Side-chain replacements in a minibinder directed at a plant chitinase

The starting design was a 64-residue minibinder that laid three helices against a largely helical surface of a chitinase from a flowering plant.

Target sequence: MCSACSNYNYGPAGRAIGSDLLNNPDLVATDATISFKTALWFWMTTQLPKPSCHNVITGKWMPTNADRAAGRLPGYGVITNIINGGLECGKGSDSSVADRIGFYKRYCDLLGVSYGDNLDCYNQRPFT

Starting binder sequence: MKLTKEQKKAAKEVIQYEFDFVSDTDKDPPDDEAKKIVKRTAAAFLAIYYPGTDPDLIKEIFKR

The predicted pose of the binder on its target:
Amino acid sequence: MCSACSNYNYGPAGRAIGSDLLNNPDLVATDATISFKTALWFWMTTQLPKPSCHNVITGKWMPTNADRAAGRLPGYGVITNIINGGLECGKGSDSSVADRIGFYKRYCDLLGVSYGDNLDCYNQRPFT
Amino acid sequence: MKLTKEQKKAAKEVIQYEFDFVSDTDKDPPDDEAKKIVKRTAAAFLAIYYPGTDPDLIKEIFKR
Repeated sequence: MCSACSNYNYGPAGRAIGSDLLNNPDLVATDATISFKTALWFWMTTQLPKPSCHNVITGKWMPTNADRAAGRLPGYGVITNIINGGLECGKGSDSSVADRIGFYKRYCDLLGVSYGDNLDCYNQRPFT
Repeated sequence: MKLTKEQKKAAKEVIQYEFDFVSDTDKDPPDDEAKKIVKRTAAAFLAIYYPGTDPDLIKEIFKR
């Protein structure tokens, strides 16, 4: 479940997926279809200064100078920062971050694709 | 922890959605490059939202 998703997004997300999330926010945690559609909506949605996760992983995101100064570069690590960076990024090693990189690498290996660069966010400054 | 039936369905839908999106948005790229993009996207999405997704499910979707 995406813990970095804020309740202020439930209006736009609800409209996009056809669910009344403003009046029924618990559905995001309890309904598997709504949970999936909400996660996908956030994955595809740009919320400046954050790029969408989709644009990052597909190579379409161009980091700004501020992003580069903050250590935010194209790769799996900045996706972690987009989703949960305030809790998990910029603080050095983090076991939850490491665990998710482990799953990501395993899935990449099984599918025969490279991991890409910049896999962790240990030294990335969180998005504001 | 075991994947639920709902988690398996969600994983298949993400993979199919990304494959359809990449195929539609880039008429000229080699099919192999489009597949690599979809595979990496699926790996990242599943690692974030559905850790523990069965590797056999992933392979089934991408088999030829």

The binder's second helix formed the centre of the interface, meeting target Trp43, Ile57, Tyr76, Tyr104 and Tyr107. Its first helix ran past target Phe36, Leu40 and His54, and its third rested against target Tyr107, Leu110 and Leu111. All structures and effects on binding described here were computed, and none was measured. Each design was made from the running best, initially the starting design, and compared with it.

The replacement p.Glu18Thr, in the first helix, was predicted to be tolerated, with no clear change in binding. Glu18 had formed a hydrogen bond with target His54, whereas the shorter threonine simply lay against that residue. The bond therefore seemed dispensable in this setting. The starting design remained the running best.

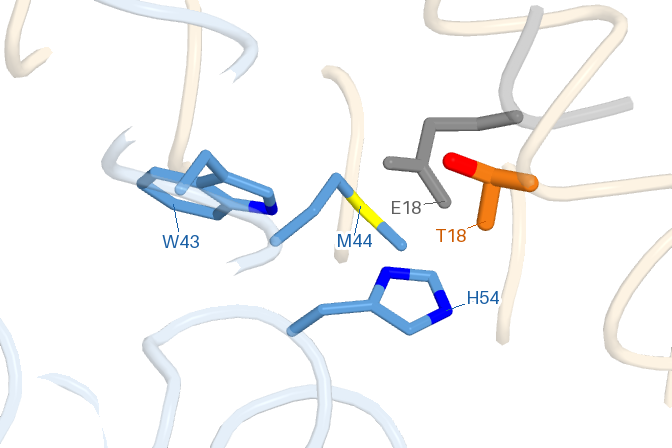
The p.Glu18Thr site with target Trp43, Met44 and His54; in all close-ups the old side chain is gray, the new one orange and the target's residues blue. In every panel, a dashed line is a polar contact in that particular model; the text goes by what most predictions agree on, which may be fewer bonds.

In the third helix, p.Lys59Gln left predicted binding about the same and was not kept. Lys59 had leaned on target Leu110, which the glutamine only grazed. Neither that contact nor the positive charge appeared to contribute much.

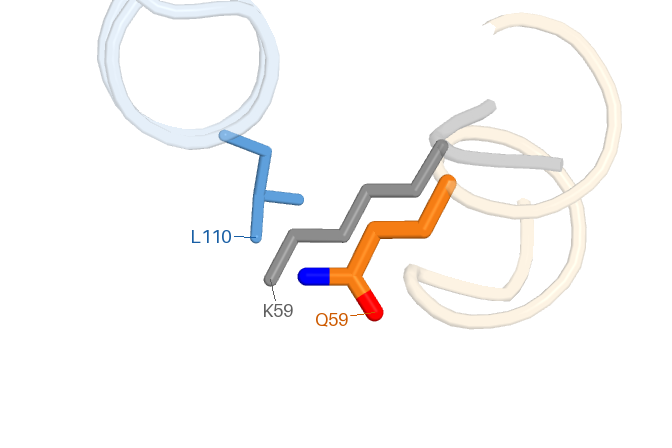
The p.Lys59Gln site beside target Leu110.

The design combining p.Val14Trp and p.Phe62Leu was a better predicted binder and became the running best. In the first helix, Val14 had touched target Phe36, while the tryptophan lay against Leu40, offering a broad ring to a hydrophobic surface. In the third helix, Leu62 preserved the contact that phenylalanine had made with target Leu111. Binder Gln7 also gained a hydrogen bond to the backbone of target Ala32, although binder Glu13 and Thr41 lost their contacts with target Phe36 and Trp43, respectively. Neither replacement was tested alone, so the gain could be assigned only to the pair.

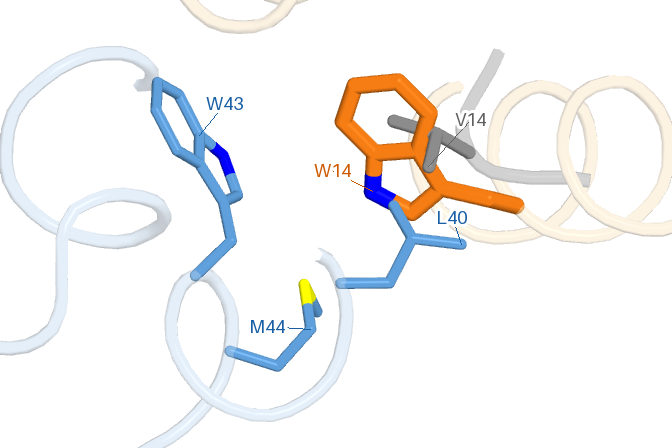
The p.Val14Trp site with target Leu40, Trp43 and Met44, the earlier binder superimposed on the new model.

Together, p.Ala11Val and p.Glu18Asp in the first helix were predicted to be damaging, and both were discarded. Val11 met target Phe36 as alanine had, and Asp18 retained the hydrogen bond to target His54, so the contacts offered no clear explanation. Valine and aspartate both favor helices less than the residues they replaced, which may have mattered.

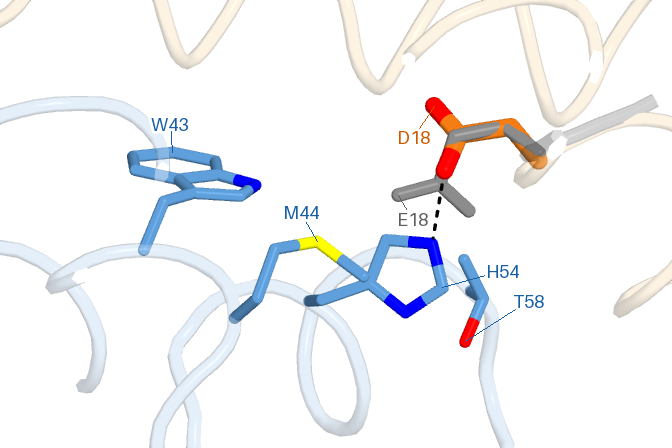
The p.Glu18Asp site with target Trp43, Met44, His54 and Thr58.

The replacement p.Ala47Leu, in the second helix, was predicted to diminish binding and was dropped. Ala47 sat among target Phe103, Tyr104 and Tyr107. Leucine kept these partners and also touched Tyr76, but its neighbours lost contacts: binder Ala43 with target Tyr104, Leu46 with Tyr107, and Ile48 with Ile79. The larger side chain probably propped the helix away from an aromatic surface that a methyl group already fitted.

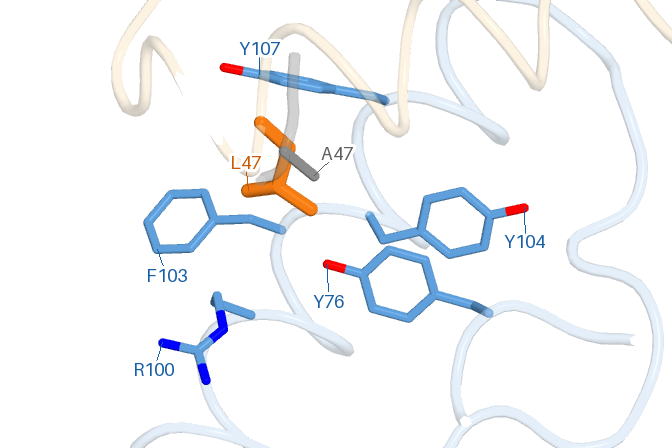
The p.Ala47Leu site among target Tyr76, Arg100, Phe103, Tyr104 and Tyr107.

Pairing p.Thr4Val with p.Glu18Asp gave a poorer predicted binder, leaving the running best in place. Thr4, in the loop before the first helix, had only brushed target Ala32 and Thr33, and valine brushed Thr33 alone. Asp18 again kept the hydrogen bond to target His54. Its presence in two unfavorable designs cast suspicion on aspartate, but it was never isolated, and the tolerance of threonine argued against shortness alone as the cause.

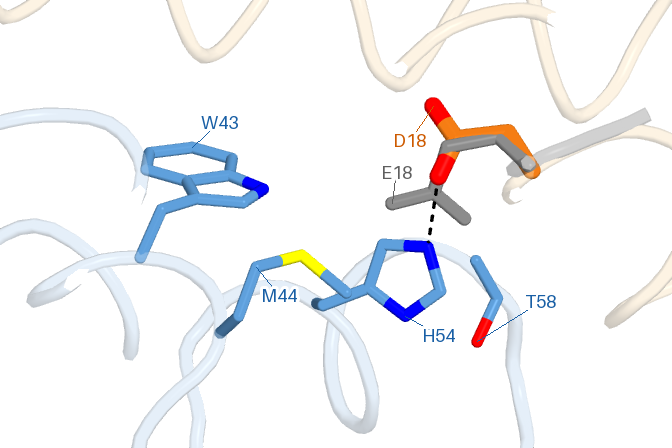
The p.Glu18Asp site in the design that also carried p.Thr4Val, with target Trp43, Met44, His54 and Thr58.

In the second helix, p.Leu46Ile was predicted to be advantageous, and this design became the running best. Both isomers lay against target Tyr107, and the new contact arose nearby, between binder Ile48 and target Trp43. Branching closer to the backbone may have seated the helix more snugly, although so small a change in contacts left that explanation uncertain.

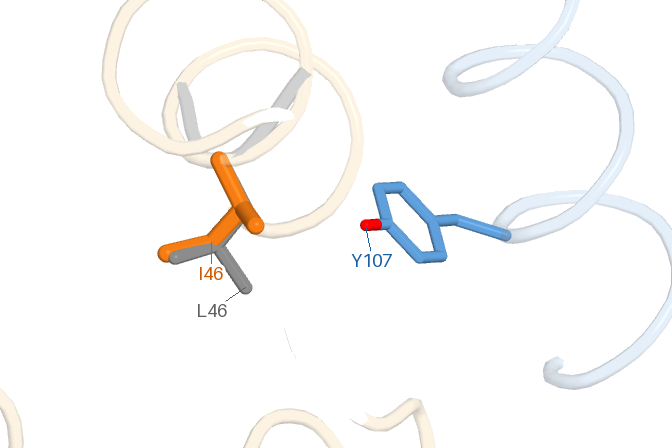
The p.Leu46Ile site beside target Tyr107.

One turn earlier in that helix, p.Ala43Leu was expected to hurt binding and was not retained. Ala43 had nestled against target Tyr104 and Tyr107. Leucine gave up Tyr104 and extended toward Cys108 and Leu111. Across the interface, binder Trp14 lost target Trp43, and binder Glu18 lost its nonpolar contacts with target Met44 and His54. As at position 47, added bulk seemed to displace the binder, here with consequences for the first helix.

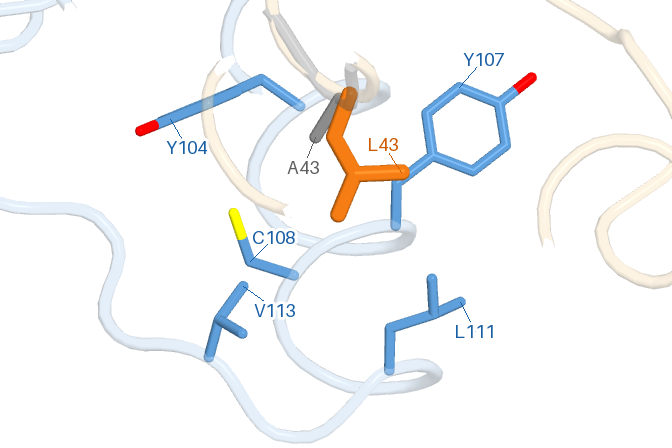
The p.Ala43Leu site with target Tyr104, Tyr107, Cys108, Leu111 and Val113.

The design with p.Phe45Met and p.Ala47Val, both in the second helix, was a far poorer predicted binder and was set aside. Phe45 had spanned target Phe36, Ala39, Leu40 and Trp43, of which methionine retained only Leu40 and Trp43. Val47 exchanged target Tyr76 for Arg100, and binder Trp14 again parted from target Trp43. Losing a flat ring from a hydrophobic patch and crowding the alanine site were both plausible causes, but their shares could not be separated.

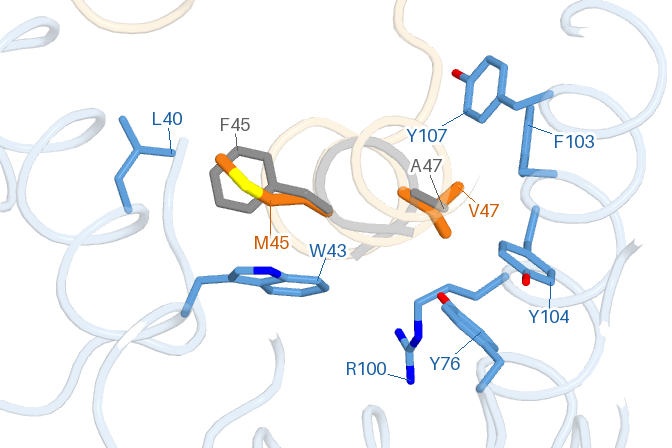
The p.Phe45Met and p.Ala47Val sites with target Leu40, Trp43, Tyr76, Arg100, Phe103, Tyr104 and Tyr107.

The replacement p.Ile48Glu was predicted to be tolerated, without displacing the running best. From the second helix, Ile48 had made nonpolar contacts with target Trp43, Tyr76, Ile79 and Ile83. Glutamate lost Trp43 but kept the others and formed hydrogen bonds with Tyr76 and Thr80. These hydroxyl partners may have offset the cost of bringing a carboxylate into a largely hydrophobic site.

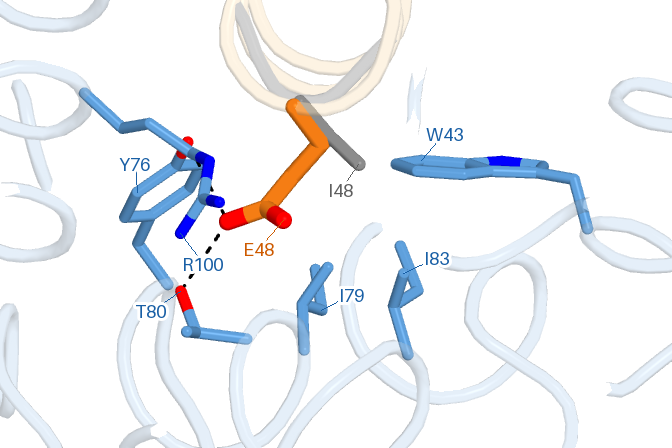
The p.Ile48Glu site with target Trp43, Tyr76, Ile79, Thr80, Ile83 and Arg100.

Near the beginning of the first helix, p.Gln7Tyr was predicted to diminish binding and was discarded. Gln7 had touched target Ala32 and Phe36 and formed a hydrogen bond with the Ala32 backbone. Tyrosine kept only Phe36. Further along, binder Ala10, Trp14 and Glu18 lost target Lys37, Trp43 and Met44, respectively, suggesting that the slender amide had helped hold this helix in a way the rigid ring could not.

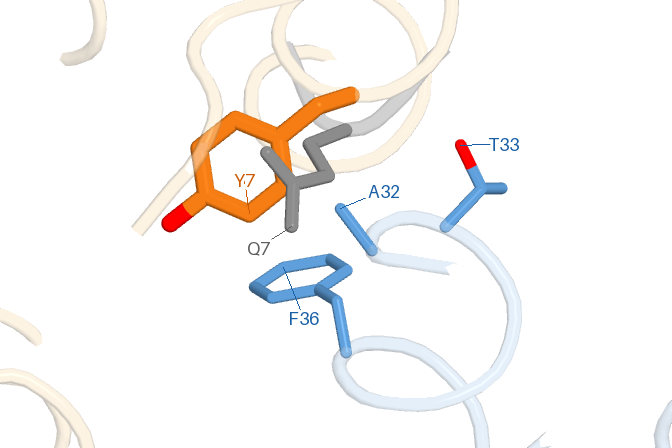
The p.Gln7Tyr site with target Ala32, Thr33 and Phe36.

Predicted binding was essentially unchanged by p.Lys39Met, in the second helix, and lysine stayed. Both side chains rested on target Leu111 and Val113. The hydrocarbon portion of lysine presumably supplied this contact, which an uncharged chain of similar length could reproduce.

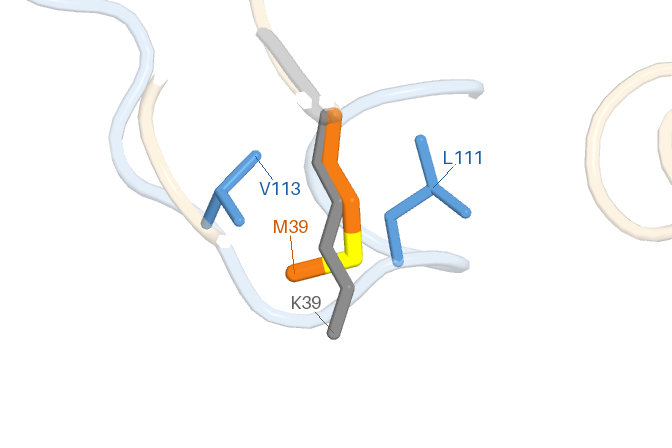
The p.Lys39Met site beside target Leu111 and Val113.

At the end of the second helix, p.Tyr49Trp was predicted to be neutral and was not carried forward. Tyr49 contacted target Ala39, Trp43 and Ile83. Tryptophan kept these and reached Cys2, Cys5 and Phe42 as well. The site evidently had room for a larger ring, but the contacts did not explain why the wider coverage brought no benefit.

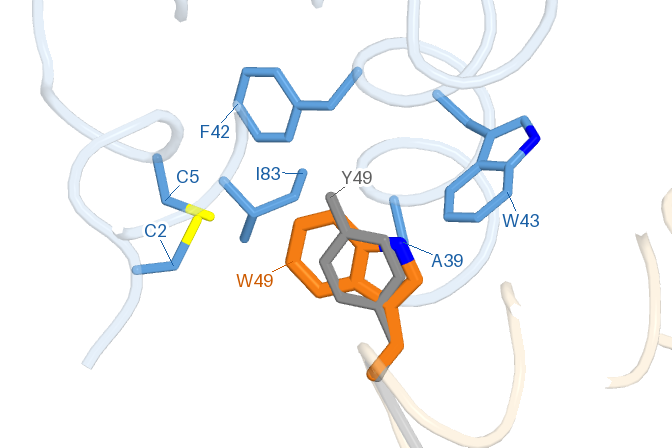
The p.Tyr49Trp site with target Cys2, Cys5, Ala39, Phe42, Trp43 and Ile83.

With p.Lys59Arg, the design was about as good a predicted binder as the running best, which stood. Lys59 now only skimmed target Leu110 and Leu111, whereas arginine formed a hydrogen bond with the Leu110 backbone. At the edge of the interface, where water can compete, such a bond may have been worth little.

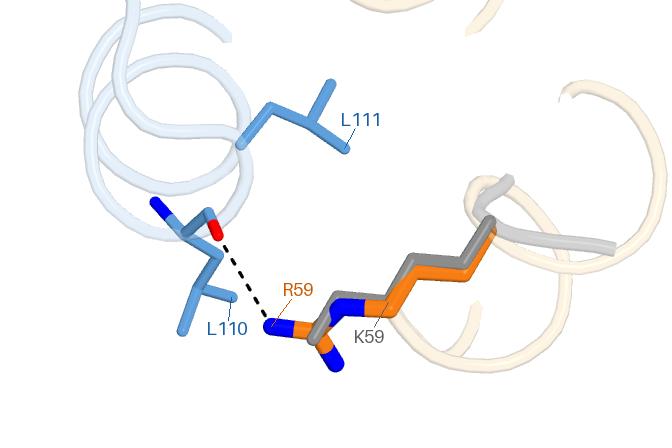
The p.Lys59Arg site beside target Leu110 and Leu111.

The combination of p.Ile48Glu and p.Tyr49Phe was predicted to be tolerated, with no clear gain, and neither was adopted. Glu48 again traded target Trp43 for hydrogen bonds to Tyr76 and Thr80. Phe49 retained the tyrosine's contacts with target Ala39, Trp43 and Ile83 and added Cys2, suggesting that the ring mattered more here than its hydroxyl group.

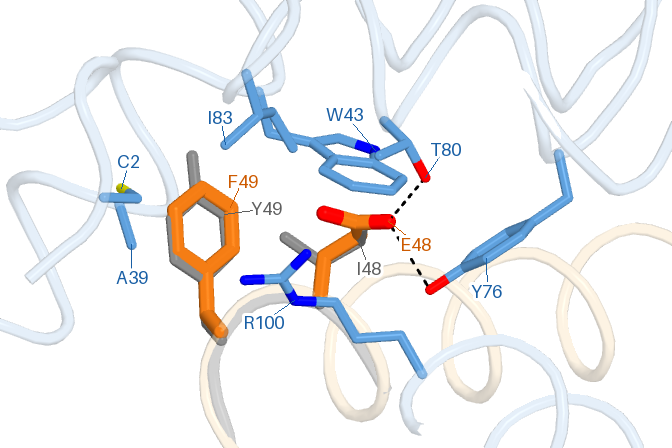
The p.Ile48Glu and p.Tyr49Phe sites with target Cys2, Ala39, Trp43, Tyr76, Thr80, Ile83 and Arg100.

The replacement p.Lys59Trp was expected neither to help nor to hurt, and it was not kept. Where lysine had lightly touched target Leu110 and Leu111, tryptophan found no consistent partner. Together with the glutamine and arginine designs, this suggested that position 59 was peripheral to the interface.

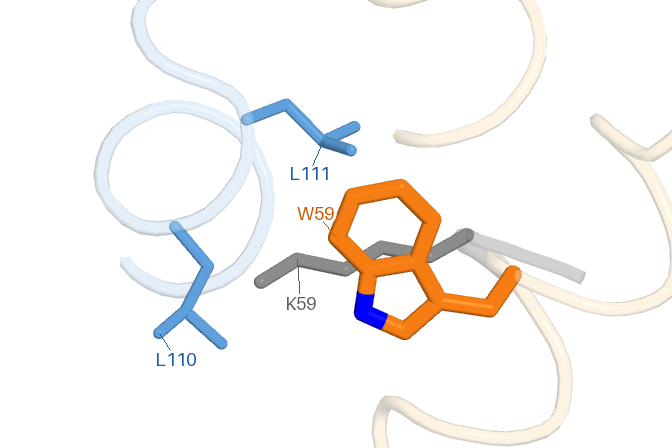
The p.Lys59Trp site with target Leu110 and Leu111.

The best design overall carried p.Val14Trp, p.Leu46Ile and p.Phe62Leu. It was a far better predicted binder than the starting design, and its interface was modelled with confidence.

Final binder sequence: MKLTKEQKKAAKEWIQYEFDFVSDTDKDPPDDEAKKIVKRTAAAFIAIYYPGTDPDLIKEILKR

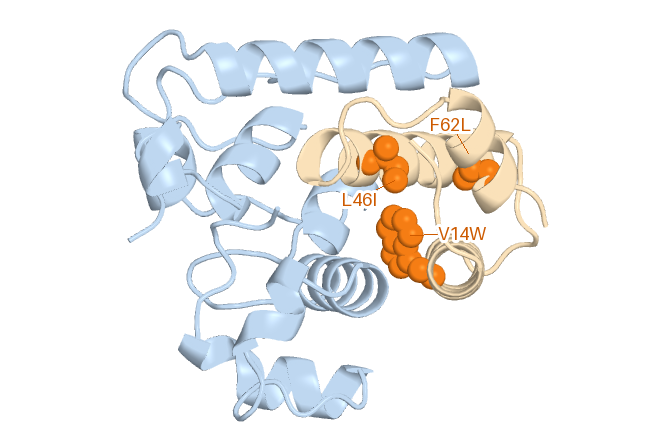
The whole final complex, with the target pale blue, the binder pale orange and the side chains that differ from the start as orange spheres.

Taken together, the predictions favored a second helix lying close against the target's aromatic surface. That meant small alanines at binder positions 43 and 47, facing target Tyr104 and Tyr107, and isoleucine over leucine at position 46. They also supported keeping Phe45 against target Phe36 and Trp43, although it was never varied alone. Binder Arg40, hydrogen-bonded to target Ser114, and Ala44, beside target Trp43 and Tyr76, also lay in the core but went untested. On the flanks, the predictions favored Gln7 bonded to the target Ala32 backbone and, as a pair, Trp14 over target Leu40 and Trp43 with Leu62 against target Leu111.

Other binder positions were more permissive in the models: 39 accepted lysine or methionine, 48 isoleucine or a hydrogen-bonded glutamate, 49 each aromatic ring tried, and 59 widely differing side chains. The predictions argued for avoiding extra bulk at positions 43 and 47, tyrosine at position 7 and, less certainly, aspartate at position 18. Above all, they favored side chains that let both the first and second helices stay seated over those that merely reached more of the target.